# Reading a Helical Binder's Interface on a Glyoxalase-like Domain

The target is a glyoxalase-like domain-containing protein from Myxococcota.

Target sequence: MQHSVELVMMQAREVAPTAAFYVEALGFEHLGGDADGATLQRGSLQLVIQRDPEFTPASGPRVHVPVELPTLESVWEHDRASNPDLPGPQLAAGGIFEYLTRDPAGNVVRLKAPIPTSAPPTPR

Starting binder sequence: MRREAREELVEEFSRIFELLLSGEISPERFYELAAERARAKGLDATSEEFWRVIDRVIEDWADAYGSEFLARFLRENLRAAYEAIKRR

A model of the two together, with the target as the first chain:
């Protein structure tokens, strides 16, 4: 049985570097596209990036991306290299770390990384 | 503090920490519960010894997962919760 894919439309002044962020940093699959647009997918989340030379990003999250904790750490460390005052990941209800970042087009991306599923007792 | 009381505190903090990791309680609530248990055993919840007990619990869980960034994120969240409570 096929479950529905969540579709998120977003814009970017430059499609290629924006798509590369999702593919290389967040593990999306590049399904197709050209200089004017790209279609990406990761699990049940599909992104369609459309070129807009006049694009100005909004201040709130454009997309929520579930990732593994090492991925979230890598993105956070990269962002801190150029802006050490960026807020770190926040532990939210449900045992999930959340971190707000921006893709190369300036779209706000909320990363969600659950604490690993095996939570053994503290060894002593 | 006596060694036995410290080990009992480590066990109590570990149980509360499990609730934090499951998402049943917030980092602020974790601090409140841990502080309550520490005070019941005569340990000042602002002391270095209190935080060494918390750090021991965090490090043991992080070692079980094999993740240094898990420990780092948890420490930052618990310290931020403490700082938020302190400013109230």
């Amino acid at each position: 049985m096929q479950h529905s894919v969540e579709l998120v439309m977003m814009q970017a002044r430059e499609v290629a570097p924006t798509a590369a962020f999702y593919v290389e940093a967040l593990g999306f699959e590049h399904l197709g596209g050209d200089a004017d647009g790209a279609t990406l997918q990761r699990g049940s989340l599909q992104l369609v990036i459309q070129r807009d030379p006049e694009f100005t990003p909004a201040s709130g999250p454009r997309v929520h991306v579930p990732v593994e904790l090492p991925t979230l750490e890598s993105v956070w460390e990269h962002d801190r290299a150029s802006n050490p005052d960026l807020p770190g990941p926040q532990l939210a209800a449900g045992g999930i770390f959340e971190y707000l970042t921006r893709d190369p087009a300036g779209n706000v991306v909320r990363l969600k990384a659950p604490i690993p599923t095996s939570a053994p007792p503290t060894p002593r | 503090m006596r060694r036995e009381a410290r080990e009992e505190l480590v066990e109590e903090f570990s149980r509360i920490f499990e609730l934090l990791l499951s998402g049943e309680i917030s980092p602020e609530r974790f601090y409140e519960l841990a502080a309550e248990r520490a005070r019941a055993k005569g340990l000042d919840a602002t002391s270095e010894e209190f935080w060494r007990v918390i750090d021991r619990v965090i490090e043991d869980w992080a070692d079980a997962y094999g993740s240094e960034f898990l420990a780092r994120f948890l420490r930052e969240n618990l310290r931020a919760a403490y700082e938020a409570i302190k400013r109230r």

The structures and binding outcomes discussed here all come from computer prediction; none was measured in a laboratory.

## Helix 4 and its neighbours on helices 1 and 3

What happens if a large aromatic ring on the binder's helix 4 becomes a smaller, branched side chain, while a small polar residue on helix 1 becomes a long charged one? The changes are F73->L/S22->R, and the design ranks about the same as the start, so the start remains the running best. Binder F73 packs against target E73, W76, P89 and F97; L73 keeps only P89 and F97. Binder S22 just grazes target G94, and R22 makes no lasting contact. Y65 on helix 3 also loses its packing on target P120. Leucine's smaller size probably explains its shorter reach, yet the overall prediction hardly moves.

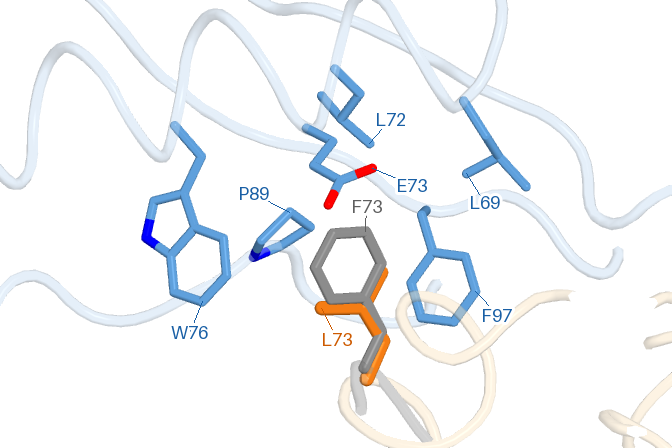
Binder F73->L, with the old side chain in gray, the new one in orange and target residues L69, L72, E73, W76, P89 and F97 in blue. Throughout, dashed lines are the polar contacts of just the one model drawn; the text follows the consensus of the predictions, so the two can differ.

Can helix 3 take more bulk where it faces a target proline? Here A64->L is paired with R56->M, and the design ranks worse; neither change is kept. In the running best, A64 rests against target P120, while R56 touches nothing consistently. The model doesn't place the altered binder with confidence, so there are no new contacts to compare. Leucine is larger than alanine and may crowd this spot, but the pairing leaves that unproven.

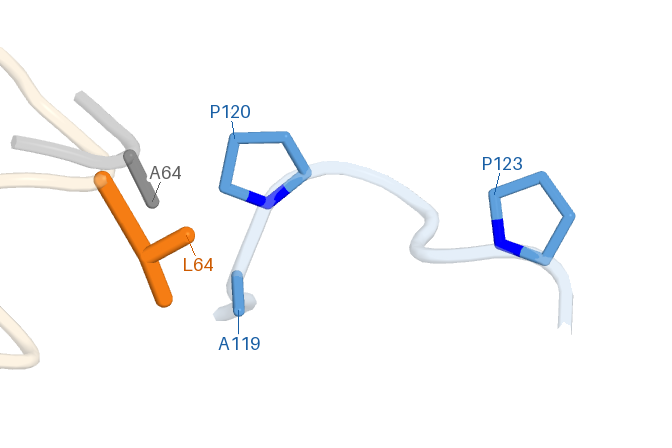
Binder A64->L beside target residues A119, P120 and P123.

How much does the greasy contact from helix 1 matter? Consider L20->T/S22->A, which swaps a leucine for a smaller, more polar threonine and trims a serine to alanine. Predicted binding is far weaker, and the running best stands. L20 packs against target L91 before the change; S22 only brushes target G94. Afterwards the model settles on no reliable arrangement. Losing hydrophobic surface opposite L91 is a plausible cause, though the two changes aren't separated.

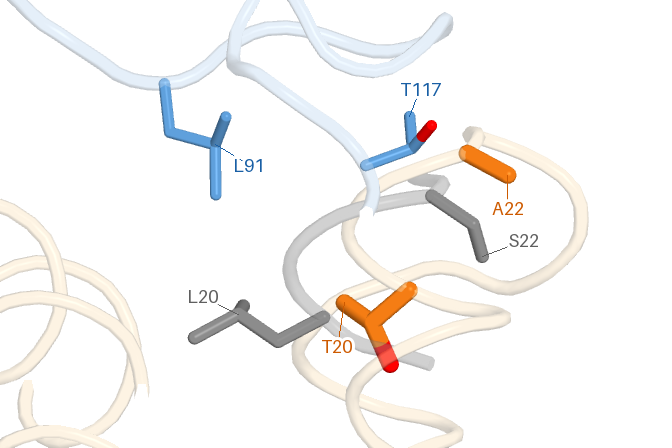
Binder L20->T and S22->A, shown with target residues L91 and T117.

## Where helices 3 and 4 meet the target's proline-rich loop

F73->L now returns with a different partner, W61->Y on helix 3: what does exchanging one aromatic residue for another do? The design ranks better and becomes the running best, so Y61 and L73 are carried forward. W61 had only a glancing contact with target P120. Y61 packs against target I115 and P116, and its side chain hydrogen-bonds to the backbone of P116. L73 again gives up target E73 and W76 while holding P89 and F97. Nearby, binder L70 gains P116 and L74 gains I115. Tyrosine offers both an aromatic ring and a polar hydroxyl, which may suit this loop, but the gain belongs to the pair.

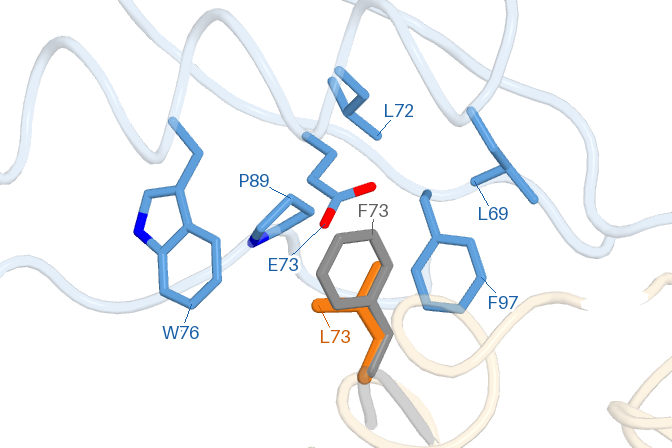
Binder F73->L among target residues L69, L72, E73, W76, P89 and F97.

Could a smaller, more polar ring replace the phenylalanine at the start of helix 4? The changes are F69->H/S22->L, and together they are computed to be strongly unfavorable, so both are dropped. F69 packs against target E73 and W76 in the running best, whereas S22 has no lasting contact there. The new binder has no dependable predicted placement. Histidine's greater polarity may fit poorly beside the W76 ring, but S22->L could also contribute.

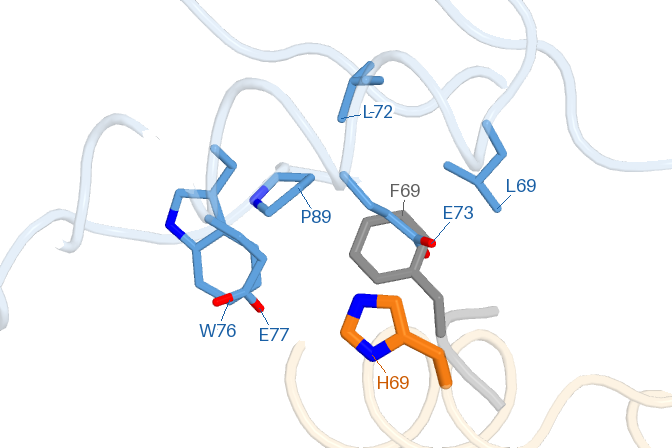
Binder F69->H near target residues L69, L72, E73, W76, E77 and P89.

What if the chemistry is almost untouched, and only shape or length shifts? L70->I on helix 4 moves a branch point, and D60->E on helix 3 lengthens an acid. The design ranks worse, and the running best keeps L70 and D60. The contacts don't explain why: I70 still packs against target L69, F97, I115 and P116, and residue 60 makes no steady contact in either form. Around them, Y65 gains packing on target S118 while A64 loses P120.

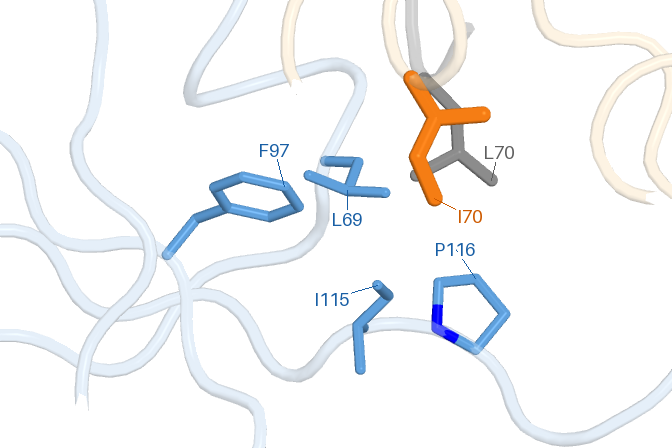
Binder L70->I, with target residues L69, F97, I115 and P116 drawn.

## Helix 4 across the target's W76 and F97

Is it enough for residue 69 to be hydrophobic, or does its ring count? F69->I, made alongside R56->D on helix 3, tests a greasy side chain without a ring. Predicted binding is weaker, and neither change is retained. I69 packs against target L69, P70 and E73 but no longer reaches W76. Binder R72 gains a salt bridge with target E73, while Y65 loses its side-chain hydrogen bond to the backbone of S118 and L74 loses I115. The missing aromatic contact with W76 is a reasonable suspect, though R56->D came along too.

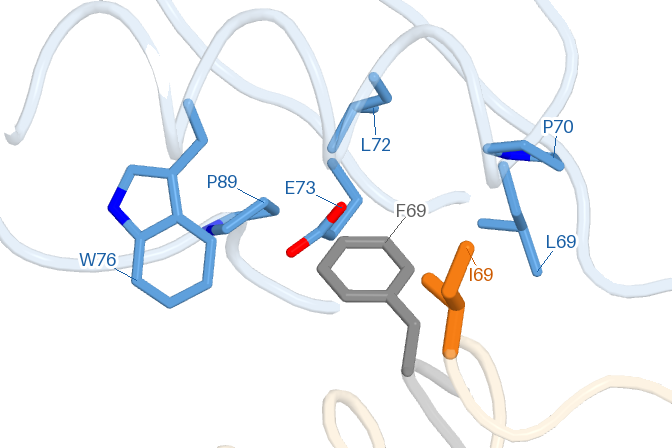
Binder F69->I near target residues L69, P70, L72, E73, W76 and P89.

Can changes at the margins matter when they make little or no contact? G66->E lies in the loop before helix 4, and E76->L sits on the helix itself. This design ranks better and is the new running best, carrying E66 and L76 onward. Yet residue 66 has no lasting target contact before or after, and residue 76 merely skims target W76 in both forms. The contacts therefore give no reason for the gain, and nothing here divides the credit.

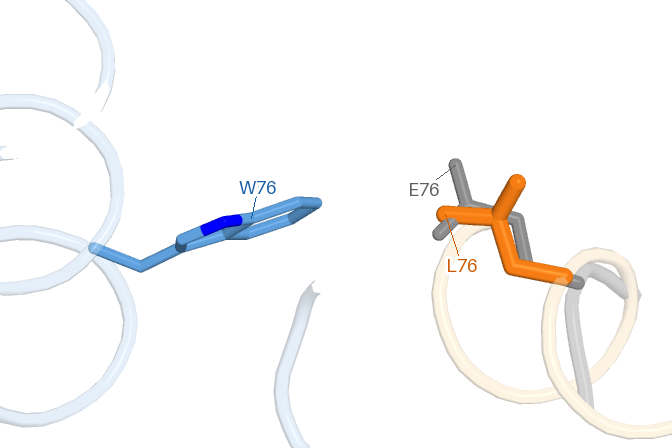
Binder E76->L beside target residue W76.

L70->I comes up again, this time with L20->Y on helix 1: can a bigger aromatic residue serve opposite target L91? The pair ranks far worse, and the running best is unchanged. Y20 does still pack against L91. I70, however, trades L70's contacts with target F97 and I115 for L69, keeping P116. Binder L21 loses I115, Y61 shifts its packing from P116 to I115, and the backbone of S22 gains a hydrogen bond with the backbone of G94. The lost hydrophobic contacts may weigh more than the new ones, but the blame can't be assigned to either change.

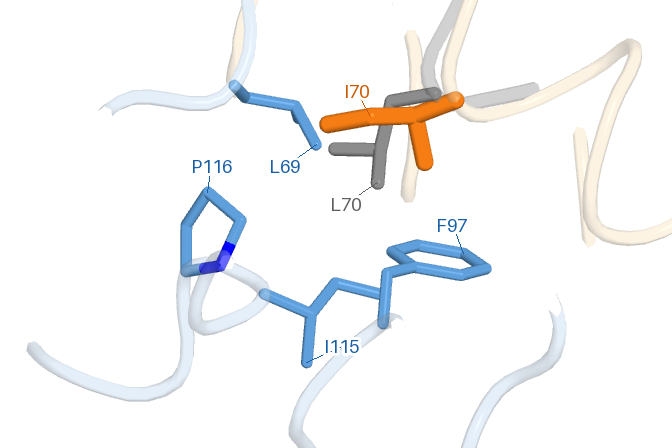
Binder L70->I with target residues L69, F97, I115 and P116.

What happens when a leucine is shortened and an amide is lengthened, one helical turn apart? The changes are L73->V/N77->Q, and predicted binding is far weaker; both are set aside. L73 packs against target W76, P89 and F97. The side chain of N77 hydrogen-bonds to the backbone of P89 and L91, and it also packs on Q90 and L91. No trustworthy pose emerges for the new pair. Glutamine keeps the amide group but not its reach, so altered size is a possible problem at both positions.

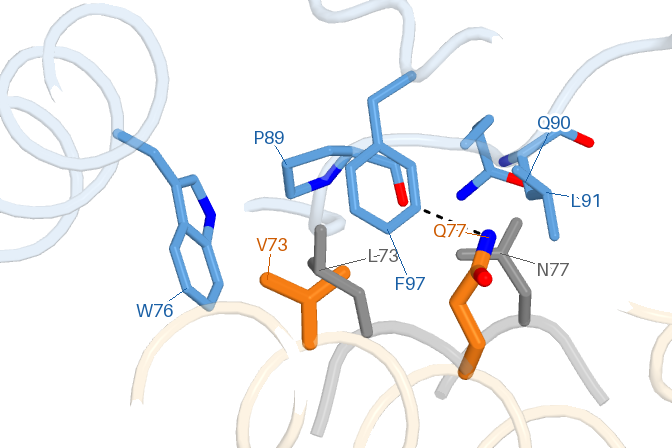
Binder N77->Q and L73->V, drawn with target residues W76, P89, Q90, L91 and F97.

Does helix 4 need its positive charge near target W76, and can its neighbour be polar? R72->M/L73->T puts both questions at once. The design ranks far worse, leaving the running best in place. M72 still packs against W76 but lacks R72's salt bridge with target E77, though it also removes a like charge close to target R80. T73 keeps P89 and F97 but loses W76, while F69 gains L69 and P89. Loss of the favorable charge pairing may contribute, as may threonine's polarity.

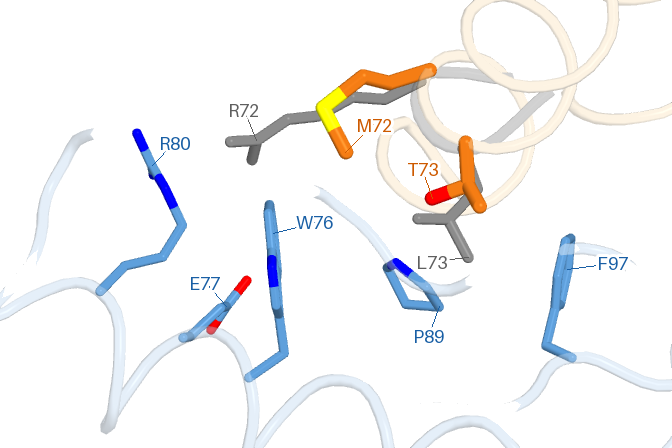
Binder L73->T and R72->M, with target residues W76, E77, R80, P89 and F97.

And if R72 is cut back on its own? With R72->A as the only change, the design ranks worse, so R72 stays. A72 has no lasting target contact: the packing on W76 and the salt bridge with E77 both vanish. F69 and L70 each gain packing on target L69, without rescuing the prediction. Because this change stands alone, it supports a useful role for the arginine, likely through its length and charge, despite nearby R80.

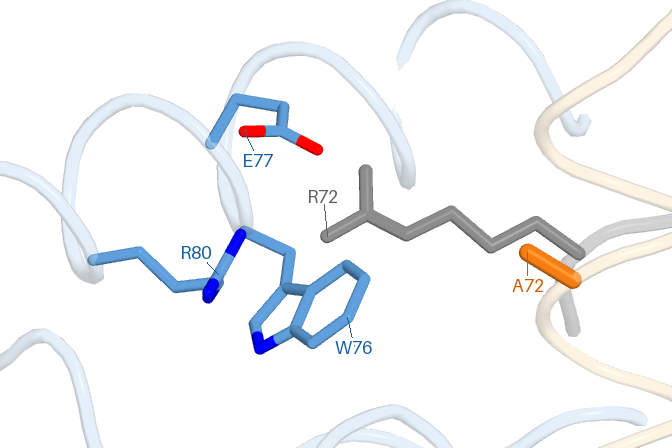
Binder R72->A near target residues W76, E77 and R80.

## The end of helix 1 and the anchors of helix 4

Near the end of helix 1, would a smaller side chain opposite target I115 leave a hole or a better fit? L21->A, made alone, ranks better and becomes the running best, with A21 carried forward. A21 still packs against I115. Y61 moves its packing from P116 to I115, F69 and L70 gain target L69, and L70 and L74 let go of I115. The smaller alanine may allow its neighbours to settle more favorably, since it keeps its own contact.

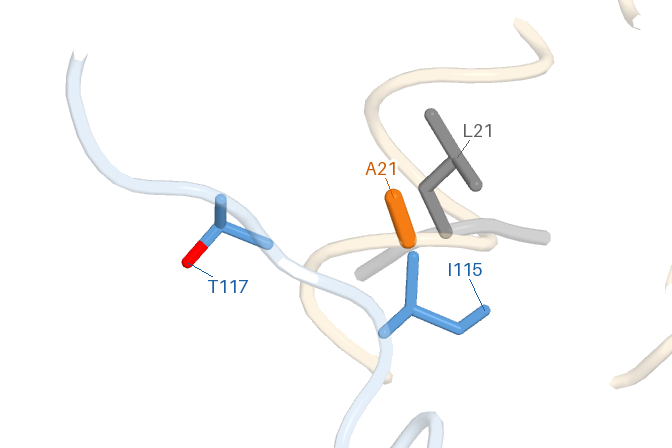
Binder L21->A with target residues I115 and T117.

Two positions along, in the loop after helix 1, what does a rigid residue do in place of a flexible one? G23->P is computed to be strongly unfavorable and isn't kept. The contacts are slight either way: G23 brushes target G94 and G95, while P23 brushes A93 and G94. They don't account for so large a drop. Proline's restricted backbone may disturb the loop, which is an inference rather than something the contacts show.

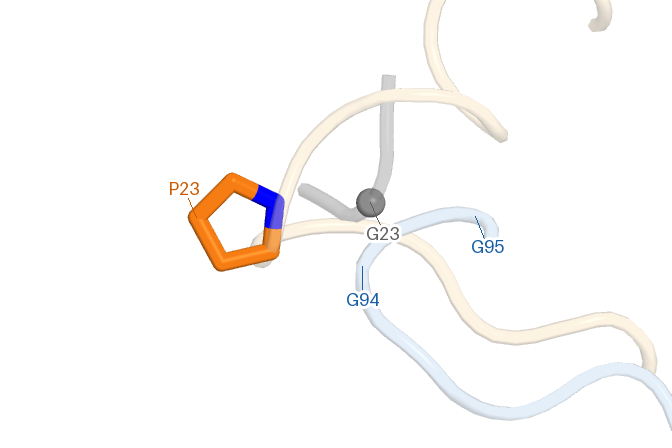
Binder G23->P beside target residues G94 and G95.

Back at residue 69, can leucine do the work of phenylalanine when nothing else changes? F69->L ranks far worse, and F69 remains. The phenylalanine packs against target L69, L72, E73 and W76; the leucine holds only L69 and E73. Binder L73 gains L69, but this doesn't compensate. The smaller, ringless side chain probably gives up valuable contact with W76 and L72.

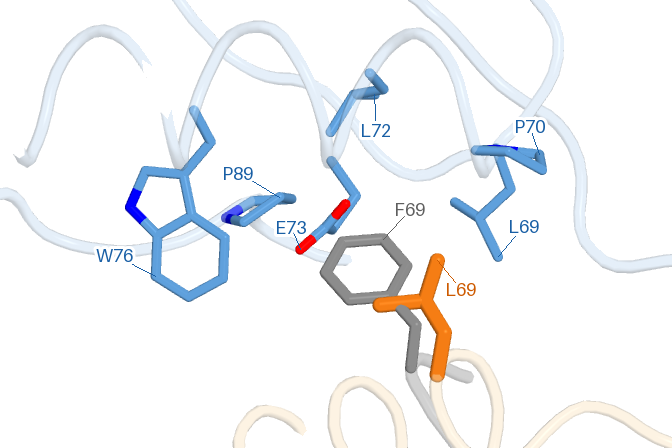
Binder F69->L among target residues L69, P70, L72, E73, W76 and P89.

Finally, what is the amide of N77 worth? N77->A removes it alone, and predicted binding is weaker, so the running best keeps N77. A77 still packs against target L91 but loses Q90 and both side-chain hydrogen bonds to the backbone of P89 and L91. Y65 gains a side-chain hydrogen bond to the backbone of P116, while F69 loses L72. The lost polar contacts are the likeliest cost.

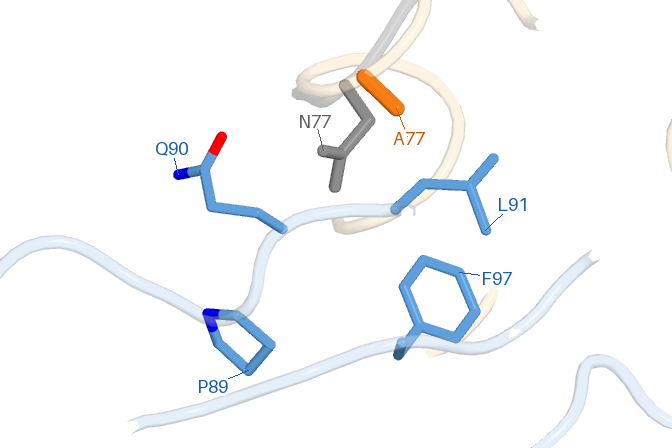
Binder N77->A with target residues P89, Q90, L91 and F97.

The overall best is therefore the design completed by L21->A. It carries L21->A/W61->Y/G66->E/F73->L/E76->L and ranks far better than the start.

Final binder sequence: MRREAREELVEEFSRIFELLASGEISPERFYELAAERARAKGLDATSEEFWRVIDRVIEDYADAYESEFLARLLRLNLRAAYEAIKRR

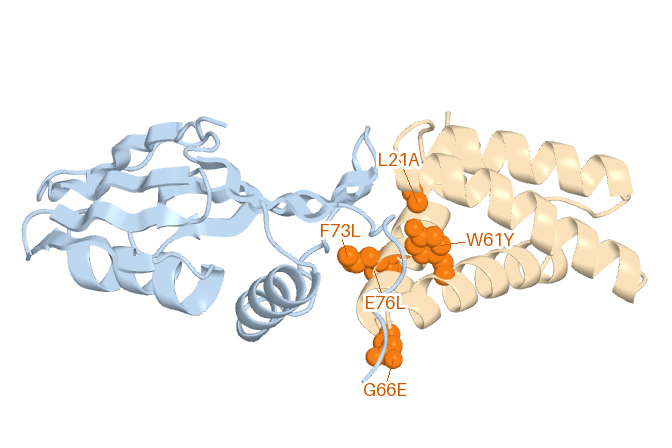
The whole final complex, with the target in pale blue, the binder in pale orange and the side chains that differ from the start as orange spheres.

## What this target wants from a binder

The predictions favor a helix 4 that combines greasy, aromatic and polar side chains. At 69, keep phenylalanine against target W76 and its neighbours: leucine alone ranks far worse, and histidine and isoleucine also fall short in paired changes. At 72, a long positive side chain suits target E77 and W76. At 77, asparagine suits the exposed backbone of P89 and L91; alanine loses those bonds, and glutamine fares badly in a pair.

Leucine works at 73 against P89 and F97, though its benefit over phenylalanine is never isolated. Leucine at 70 is also the safer choice, since isoleucine appears in two losing pairs.

On helix 1, the predictions favor leucine at 20 facing L91, with some doubt because both alternatives came with other changes. Alanine at 21 is better supported: it keeps I115 and ranks better alone. Avoid proline at 23. On helix 3, tyrosine at 61 is a promising partner for I115 and P116, and small alanine at 64 is a cautious choice beside P120. The gain with E66 and L76 is worth keeping, but its cause remains open.